The surface this nanobody covers is made of short stretches of helix and the loops beside them, with hydrophobic side chains lying among charged ones. It belongs to an HTH cro/C1-type domain-containing protein from Aerococcaceae. Every structure here is predicted, and every outcome comes from comparing modelled interfaces, with nothing measured.

Here is the target: MSVVSRLRKYKGMTQTDMANHLGISLQAYWKKEKGLTPFSDREKVVVRNFFNDEFPGITIDDIFFNDKVPKVEYINSD

And here is the starting nanobody: QVQLVESGGGLVQAGGSLRLSCAASGRTLDGYVVGWFRQAPGKEREFVAAIVWIVGRTYYADSVKGRFTISRDNAKNTVYLQMNSLKPEDTAVYYCAARDWKFGRLTVETADYWGQGTQVTVSS

Structure prediction before any mutation:
Amino acid sequence: MSVVSRLRKYKGMTQTDMANHLGISLQAYWKKEKGLTPFSDREKVVVRNFFNDEFPGITIDDIFFNDKVPKVEYINSD
Amino acid sequence: QVQLVESGGGLVQAGGSLRLSCAASGRTLDGYVVGWFRQAPGKEREFVAAIVWIVGRTYYADSVKGRFTISRDNAKNTVYLQMNSLKPEDTAVYYCAARDWKFGRLTVETADYWGQGTQVTVSS
């Protein structure tokens, strides 16, 4: 489950509520929340600002880049 | 109200590993910073590690960095402390604690909820 989904559910919001807040269709929002398409930079800022009241000091990195860049070095075990 | 229950403590040889669990009940931990503190006999309770639940950001005391890993399981409403390369100086009662993120840092003085503690003893 994505950080955006957890934040949305924590505030008791539906996906429709978030889509309306961002000014996009429900289908577009659903795809973004599922990670099928990316949030735009503007959308990331709107989301971060929306949740800052509940989570003071939350950053775009906390919400959208909470995982480190995957390491590509090894798939092999020794 | 949040109730925290630690488990997984015990006796282990130096160099060994142990995993502590802290199960939360009453509420989900989404709005909380959750962490571990420890208190050795005759010493003050000290910070070990914390996780900001909803985003997964972690913090560690310098003395445990690289050896201990904090993690969480949302489905089980549980925080874990994986302790590797244990040393005799890690011997302590380990406490789980939680604080609402809105109000700032989780410290010994600011924690809203505490568990009962679980003993970890590291023999040489």
């Amino acid at each position: 489950m994505s950080v955006v989904s957890r934040l949305r559910k924590y505030k008791g919001m539906t996906q429709t509520d978030m889509a309306n807040h961002l000014g996009i269709s429900l289908q577009a929002y659903w795809k973004k929340e599922k990670g099928l398409t990316p949030f735009s930079d503007r959308e990331k800022v709107v989301v971060r600002n929306f949740f800052n009241d509940e989570f003071p000091g939350i950053t775009i990195d906390d919400i959208f880049f909470n995982d480190k860049v995957p390491k590509v070095e090894y798939i092999n075990s020794d | 109200q949040v109730q925290l229950v630690e488990s997984g403590g015990g006796l282990v040889q130096a160099g060994g590993s142990l995993r502590l669990s802290c199960a939360a009940s009453g509420r989900t931990l989404d709005g909380y910073v959750v962490g571990w503190f420890r208190q050795a006999p005759g010493k003050e309770r000290e910070f070990v590690a914390a996780i900001v639940w909803i985003v997964g950001r972690t913090y560690y005391a310098d003395s445990v960095k690289g050896r201990f890993t904090i993690s969480r399981d949302n489905a089980k409403n549980t925080v874990y402390l994986q302790m590797n390369s244990l040393k005799p100086e890690d011997t302590a009662v380990y406490y789980c604690a939680a604080r609402d993120w809105k109000f700032g840092r989780l410290t010994v003085e600011t924690a809203d909820y505490w568990g009962q503690g679980t003993q970890v003893t590291v023999s040489s």

Numbering runs sequentially along each chain, without an antibody scheme. In the binder's CDR1, D30 rests on target Y10. In CDR2, I54 nestles among target R6, L7, Y10 and F55, while R57 forms a salt bridge with target D62. In CDR3, W101 lies against target F55 and I58. This is our working design, and a variant replaces it only by improving on it.

We begin with D to K at position 30 and I to H at position 54, a predicted loss. The binder can no longer be placed with confidence. Either the charge reversal beside target Y10 or a polar ring in a hydrophobic spot could be responsible.

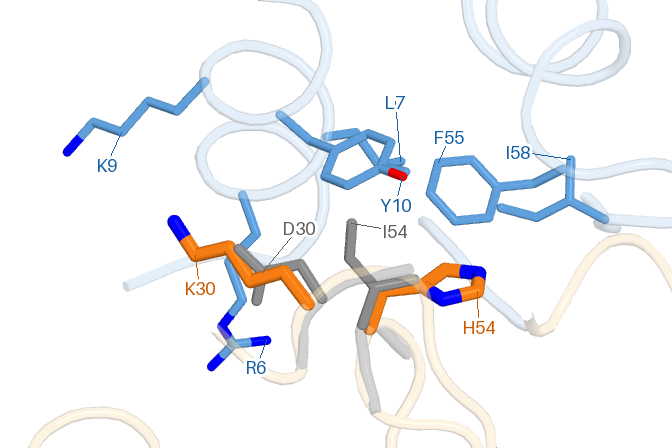
The substitutions at 30 and 54, overlaid on the earlier pose near target R6, L7, Y10 and F55, with old side chains gray, new ones orange and target residues blue. Throughout, dashed lines are the polar contacts of just the one model drawn; the text follows the consensus of the predictions, so the two can differ.

Pairing I to M at position 54 with W to V at position 101 also gives a predicted loss, with no reliable pose. Both positions stay hydrophobic, so shape may matter: methionine lacks isoleucine's branching, and valine covers far less surface than tryptophan.

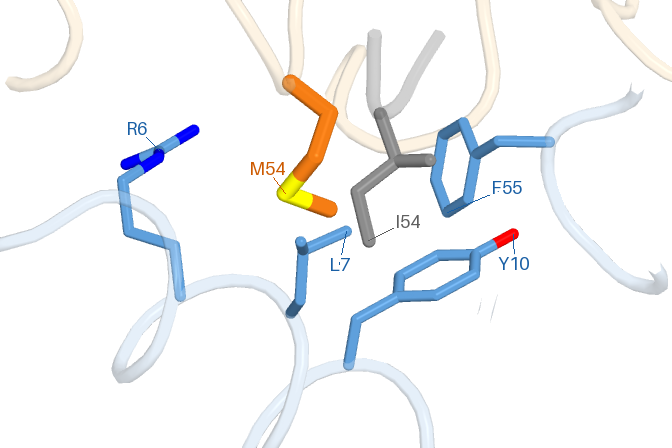
I to M at position 54, beside target R6, L7, Y10 and F55.

For D to S at position 30 with W to L at position 101, the prediction is a loss. The pose is uncertain, but leucine cannot supply the hydrogen bond that tryptophan donates to the backbone of target P56. The smaller serine may also cost contact with target Y10.

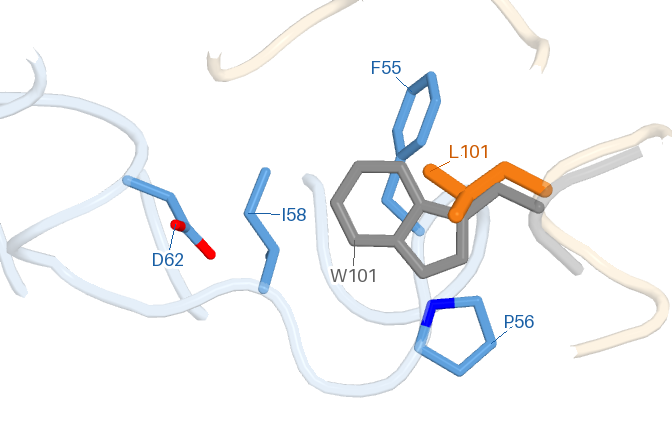
W to L at position 101, overlaid on the earlier pose near target F55, P56 and I58.

V to S at position 52 brings a predicted loss. Binder V52 has no consistent contact with the target, yet replacing it leaves the placement in doubt. Contacts don't explain this, though valine may support CDR2 in this particular sequence.

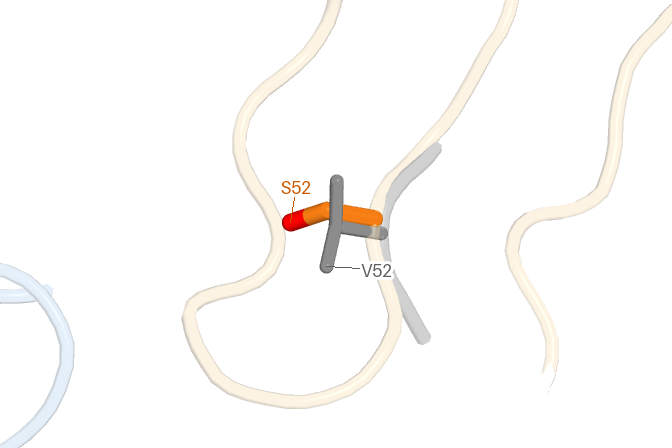
V to S at position 52, overlaid on the earlier pose.

F to D at position 103 leaves the prediction essentially unchanged. The binder moves, but neither side chain steadily engages the target, which may be why such a drastic swap is tolerated. We keep F103.

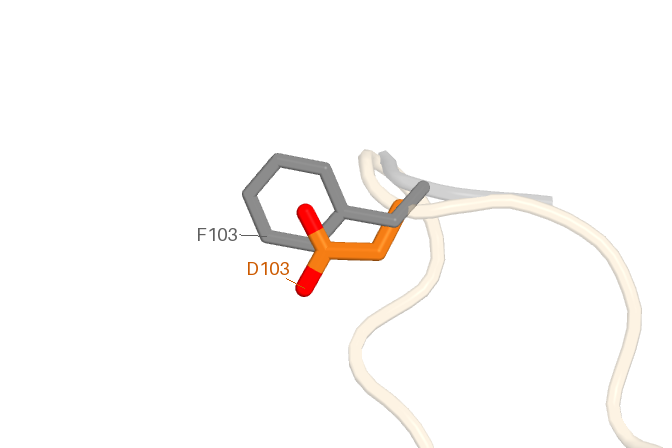
F to D at position 103, with the old binder overlaid on the new pose.

With V to I at position 55, the predicted result is a draw. Valine touches target I58 and D62. In a shifted pose, isoleucine touches target V3 and D62 and makes a backbone hydrogen bond to target N66, while binder L106 adds one to target Y74. These new contacts bring no net advantage, so V55 stays.

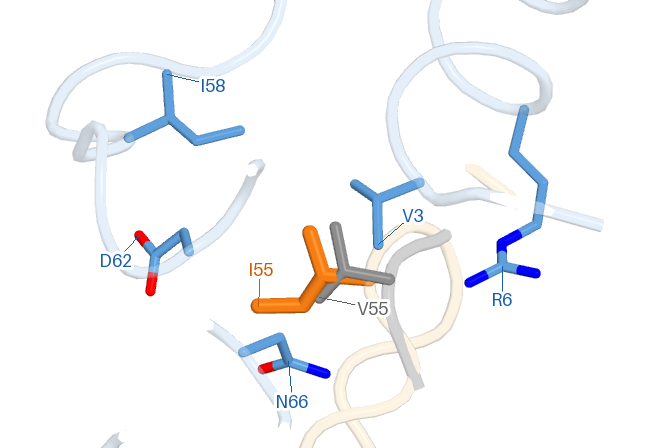
V to I at position 55 near target V3, I58, D62 and N66, with the old binder overlaid on the new pose.

W to F at position 53 yields a predicted gain. Neither ring holds a steady contact with the target, so the effect is probably indirect. As the binder repositions, its N74 settles against target R6, and its I54 gives up a backbone hydrogen bond to that arginine. Binder R72 also moves away from it, plausibly easing repulsion between positive charges. F53 enters the working design.

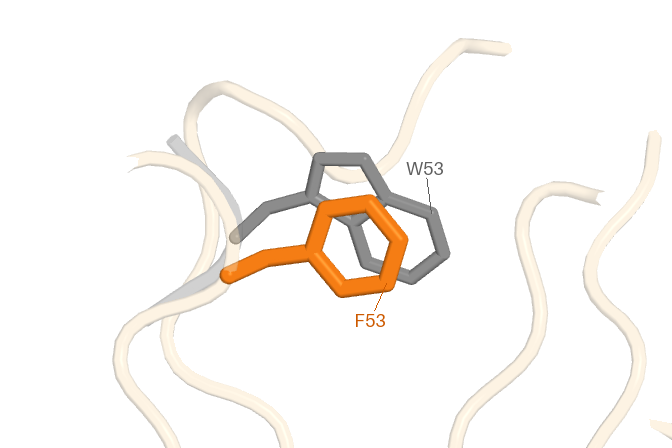
W to F at position 53 of the binder.

Now take W to L at position 101 on its own: a large predicted loss, and no dependable pose. Here the substitution is isolated. Leucine presumably cannot replace the broad ring that spans target F55 and I58 while bonding to the backbone of target P56.

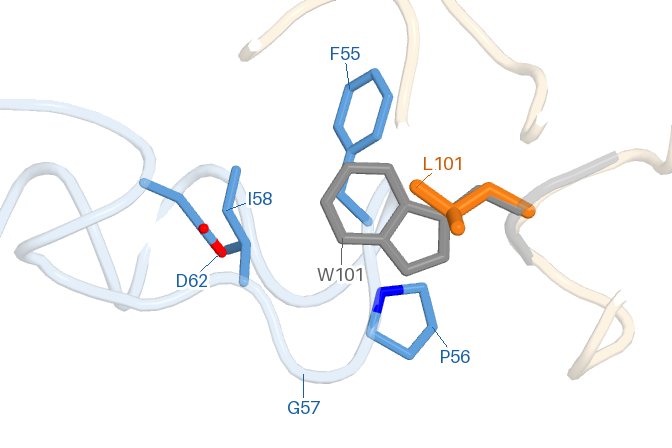
W to L at position 101, overlaid on the earlier pose beside target F55, P56 and I58.

R to N at position 57 and W to Y at position 101 together produce a predicted loss. The pose shifts, and asparagine offers target D62 a hydrogen bond in place of a salt bridge. Tyrosine lies on target F55 and P56, but lacks tryptophan's backbone bond and its reach to target I58. Either substitution could account for the cost.

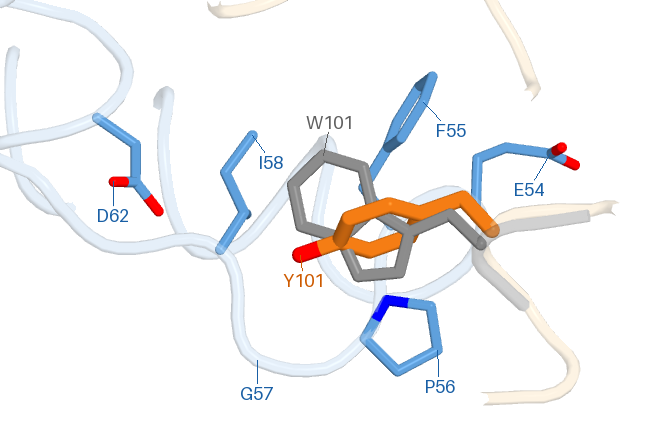
W to Y at position 101, with target F55, P56 and I58.

T to I at position 58 comes out as a predicted gain. Threonine only grazes target V72. With the binder repositioned, isoleucine presses against it, and its main chain bonds to those of target K71 and E73. Binder Y60 adds a similar bond to target E73. The hydrophobic contact may help hold the target's tail alongside CDR2, much like paired strands. The working design now carries F53 and I58.

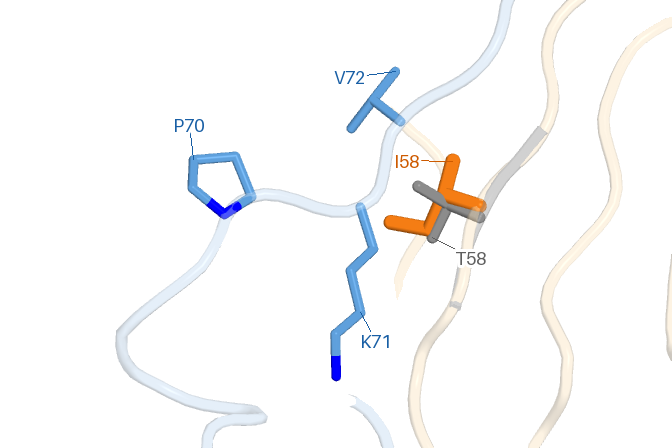
T to I at position 58, next to target P70, K71 and V72.

When D to Y at position 30 accompanies G to Q at position 31, we get a predicted loss. In the working design, D30 has a salt bridge to target R6. Tyrosine touches target R6 and Y10 but cannot pair charges. Glutamine hydrogen bonds to that Y10, while binder T28 loses contact with it. Binder I54 regains its bond to target R6, but binder R72 comes close again, so poorer electrostatics may outweigh the additions.

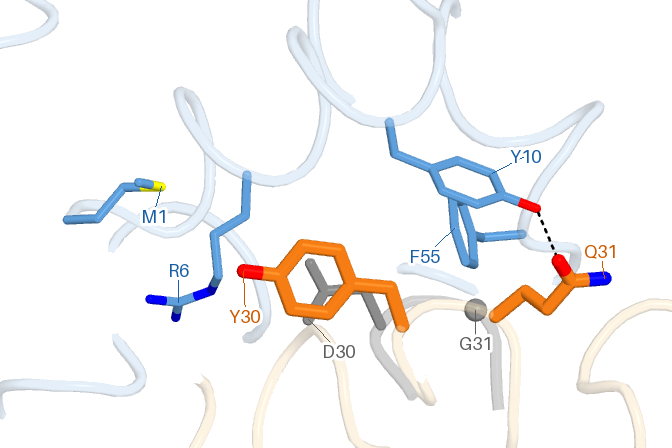
D to Y at position 30 and G to Q at position 31, near target R6, Y10 and F55.

F to D at position 103, tried in this newer background, is predicted to be neutral. Neither residue has a lasting partner on the target, and the working design stands.

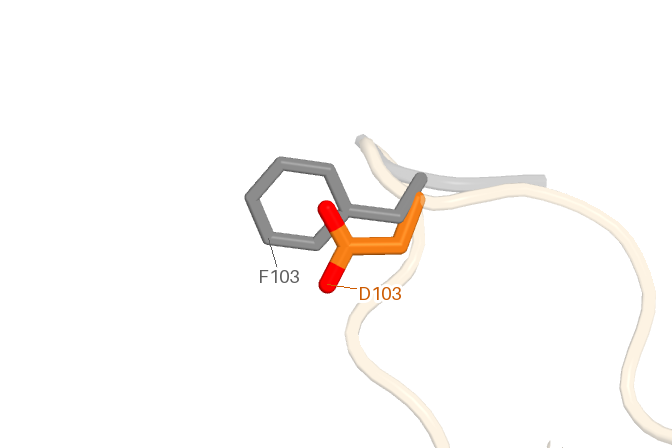
F to D at position 103 of the binder.

Combining G to A at position 31 with I to T at position 58 leads to a predicted loss. Alanine, like glycine, merely brushes target Y10 and F55. The pose shifts, and the main-chain bonds to the target's tail disappear. Binder D30 loses its salt bridge and binder T28 leaves target Y10, although binder I54 gains contact there. We cannot assign the loss to either substitution alone.

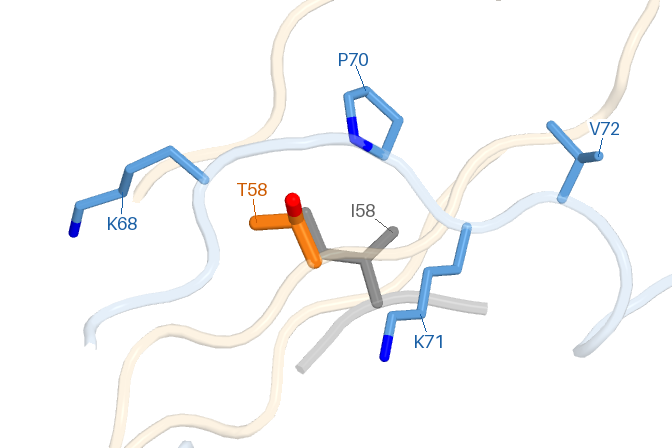
I to T at position 58, near target K68, P70, K71 and V72.

I to P at position 54 plus I to P at position 58 causes a large predicted loss. The first proline keeps target R6 and L7 but loses F55, and the second lets go of the tail. Proline restricts the backbone and has no amide hydrogen to donate, so CDR2 may be distorted. New contacts with target R6 and N66 in the altered pose evidently don't compensate.

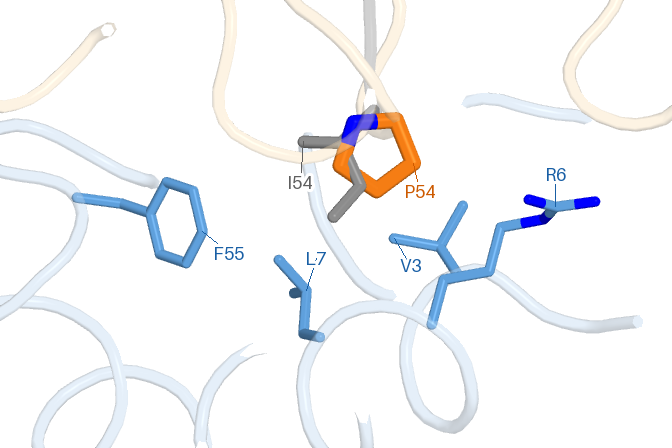
I to P at position 54, among target V3, R6, L7 and F55.

V to S at position 52 with I to T at position 58 gives a predicted gain, and both are carried forward. The contacts don't explain it. Neither new residue steadily touches the target, and the bonds to the tail are gone, along with binder D30's salt bridge and binder T28's contact. Yet this sequence differs from the earlier F53 working design only by S52, which suggests that serine helps beside F53 although it hurts beside W53.

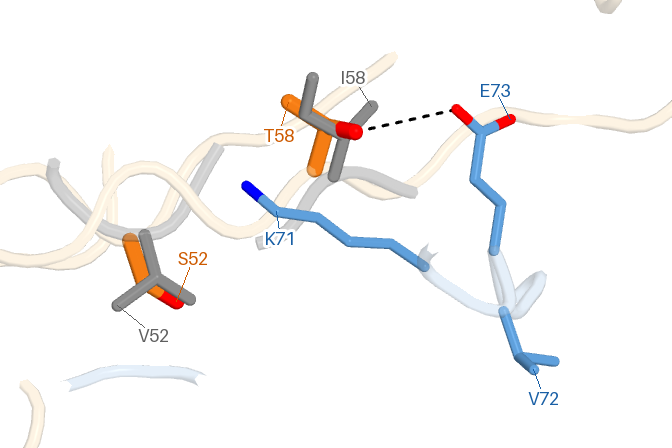
V to S at position 52 and I to T at position 58, with target K71, V72 and E73.

For I to E at position 54, the predicted loss is large. Isoleucine sits among target R6, L7, Y10 and F55, whereas glutamate leaves no trustworthy pose. Despite the nearby arginine, burying a charge against those hydrophobic side chains is probably too costly.

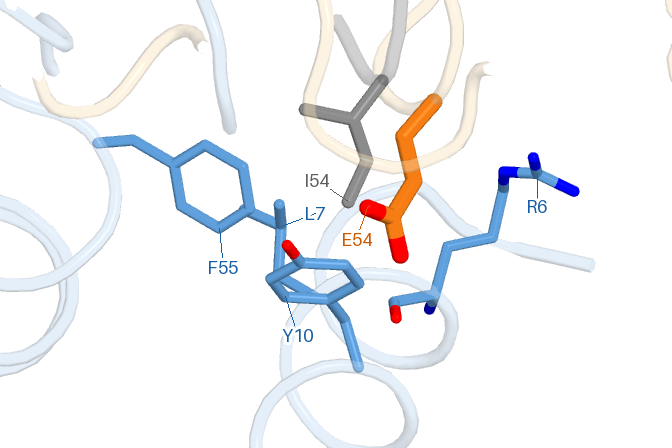
I to E at position 54, beside target R6, L7, Y10 and F55.

The best design overall therefore carries V to S at position 52 and W to F at position 53. It is a large predicted gain over the start, with an interface modelled at moderate confidence.

Its sequence is: QVQLVESGGGLVQAGGSLRLSCAASGRTLDGYVVGWFRQAPGKEREFVAAISFIVGRTYYADSVKGRFTISRDNAKNTVYLQMNSLKPEDTAVYYCAARDWKFGRLTVETADYWGQGTQVTVSS

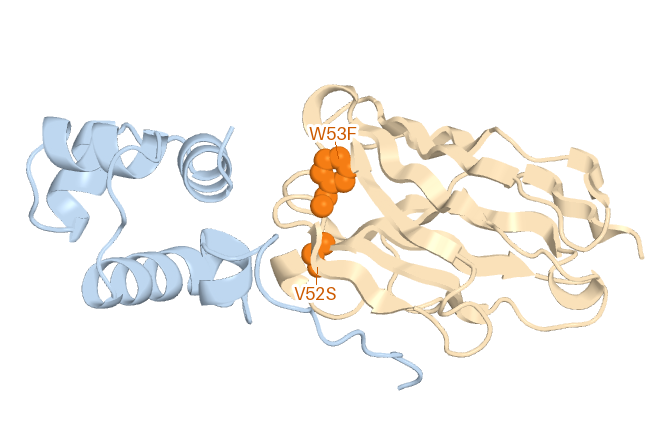
The whole final complex, with the target pale blue, the binder pale orange and its substituted S52 and F53 as orange spheres.

So what does this target want? The predictions favor a branched hydrophobic side chain at binder position 54, against target R6, L7, Y10 and F55, and tryptophan at 101, covering target F55 and I58 and bonding to the backbone of P56. Around these, binder D30 rests on target Y10, and position 55 accepts valine or isoleucine. Binder R57, K102 and R105 pair with target D62, E54 and D78 respectively, though no variant isolates those salt bridges.

Away from direct contact, the predictions favor serine at 52 together with phenylalanine at 53. They argue against a negative charge at 54, shrinking W101, placing prolines at both 54 and 58, and, more tentatively, bringing positive charge near target R6.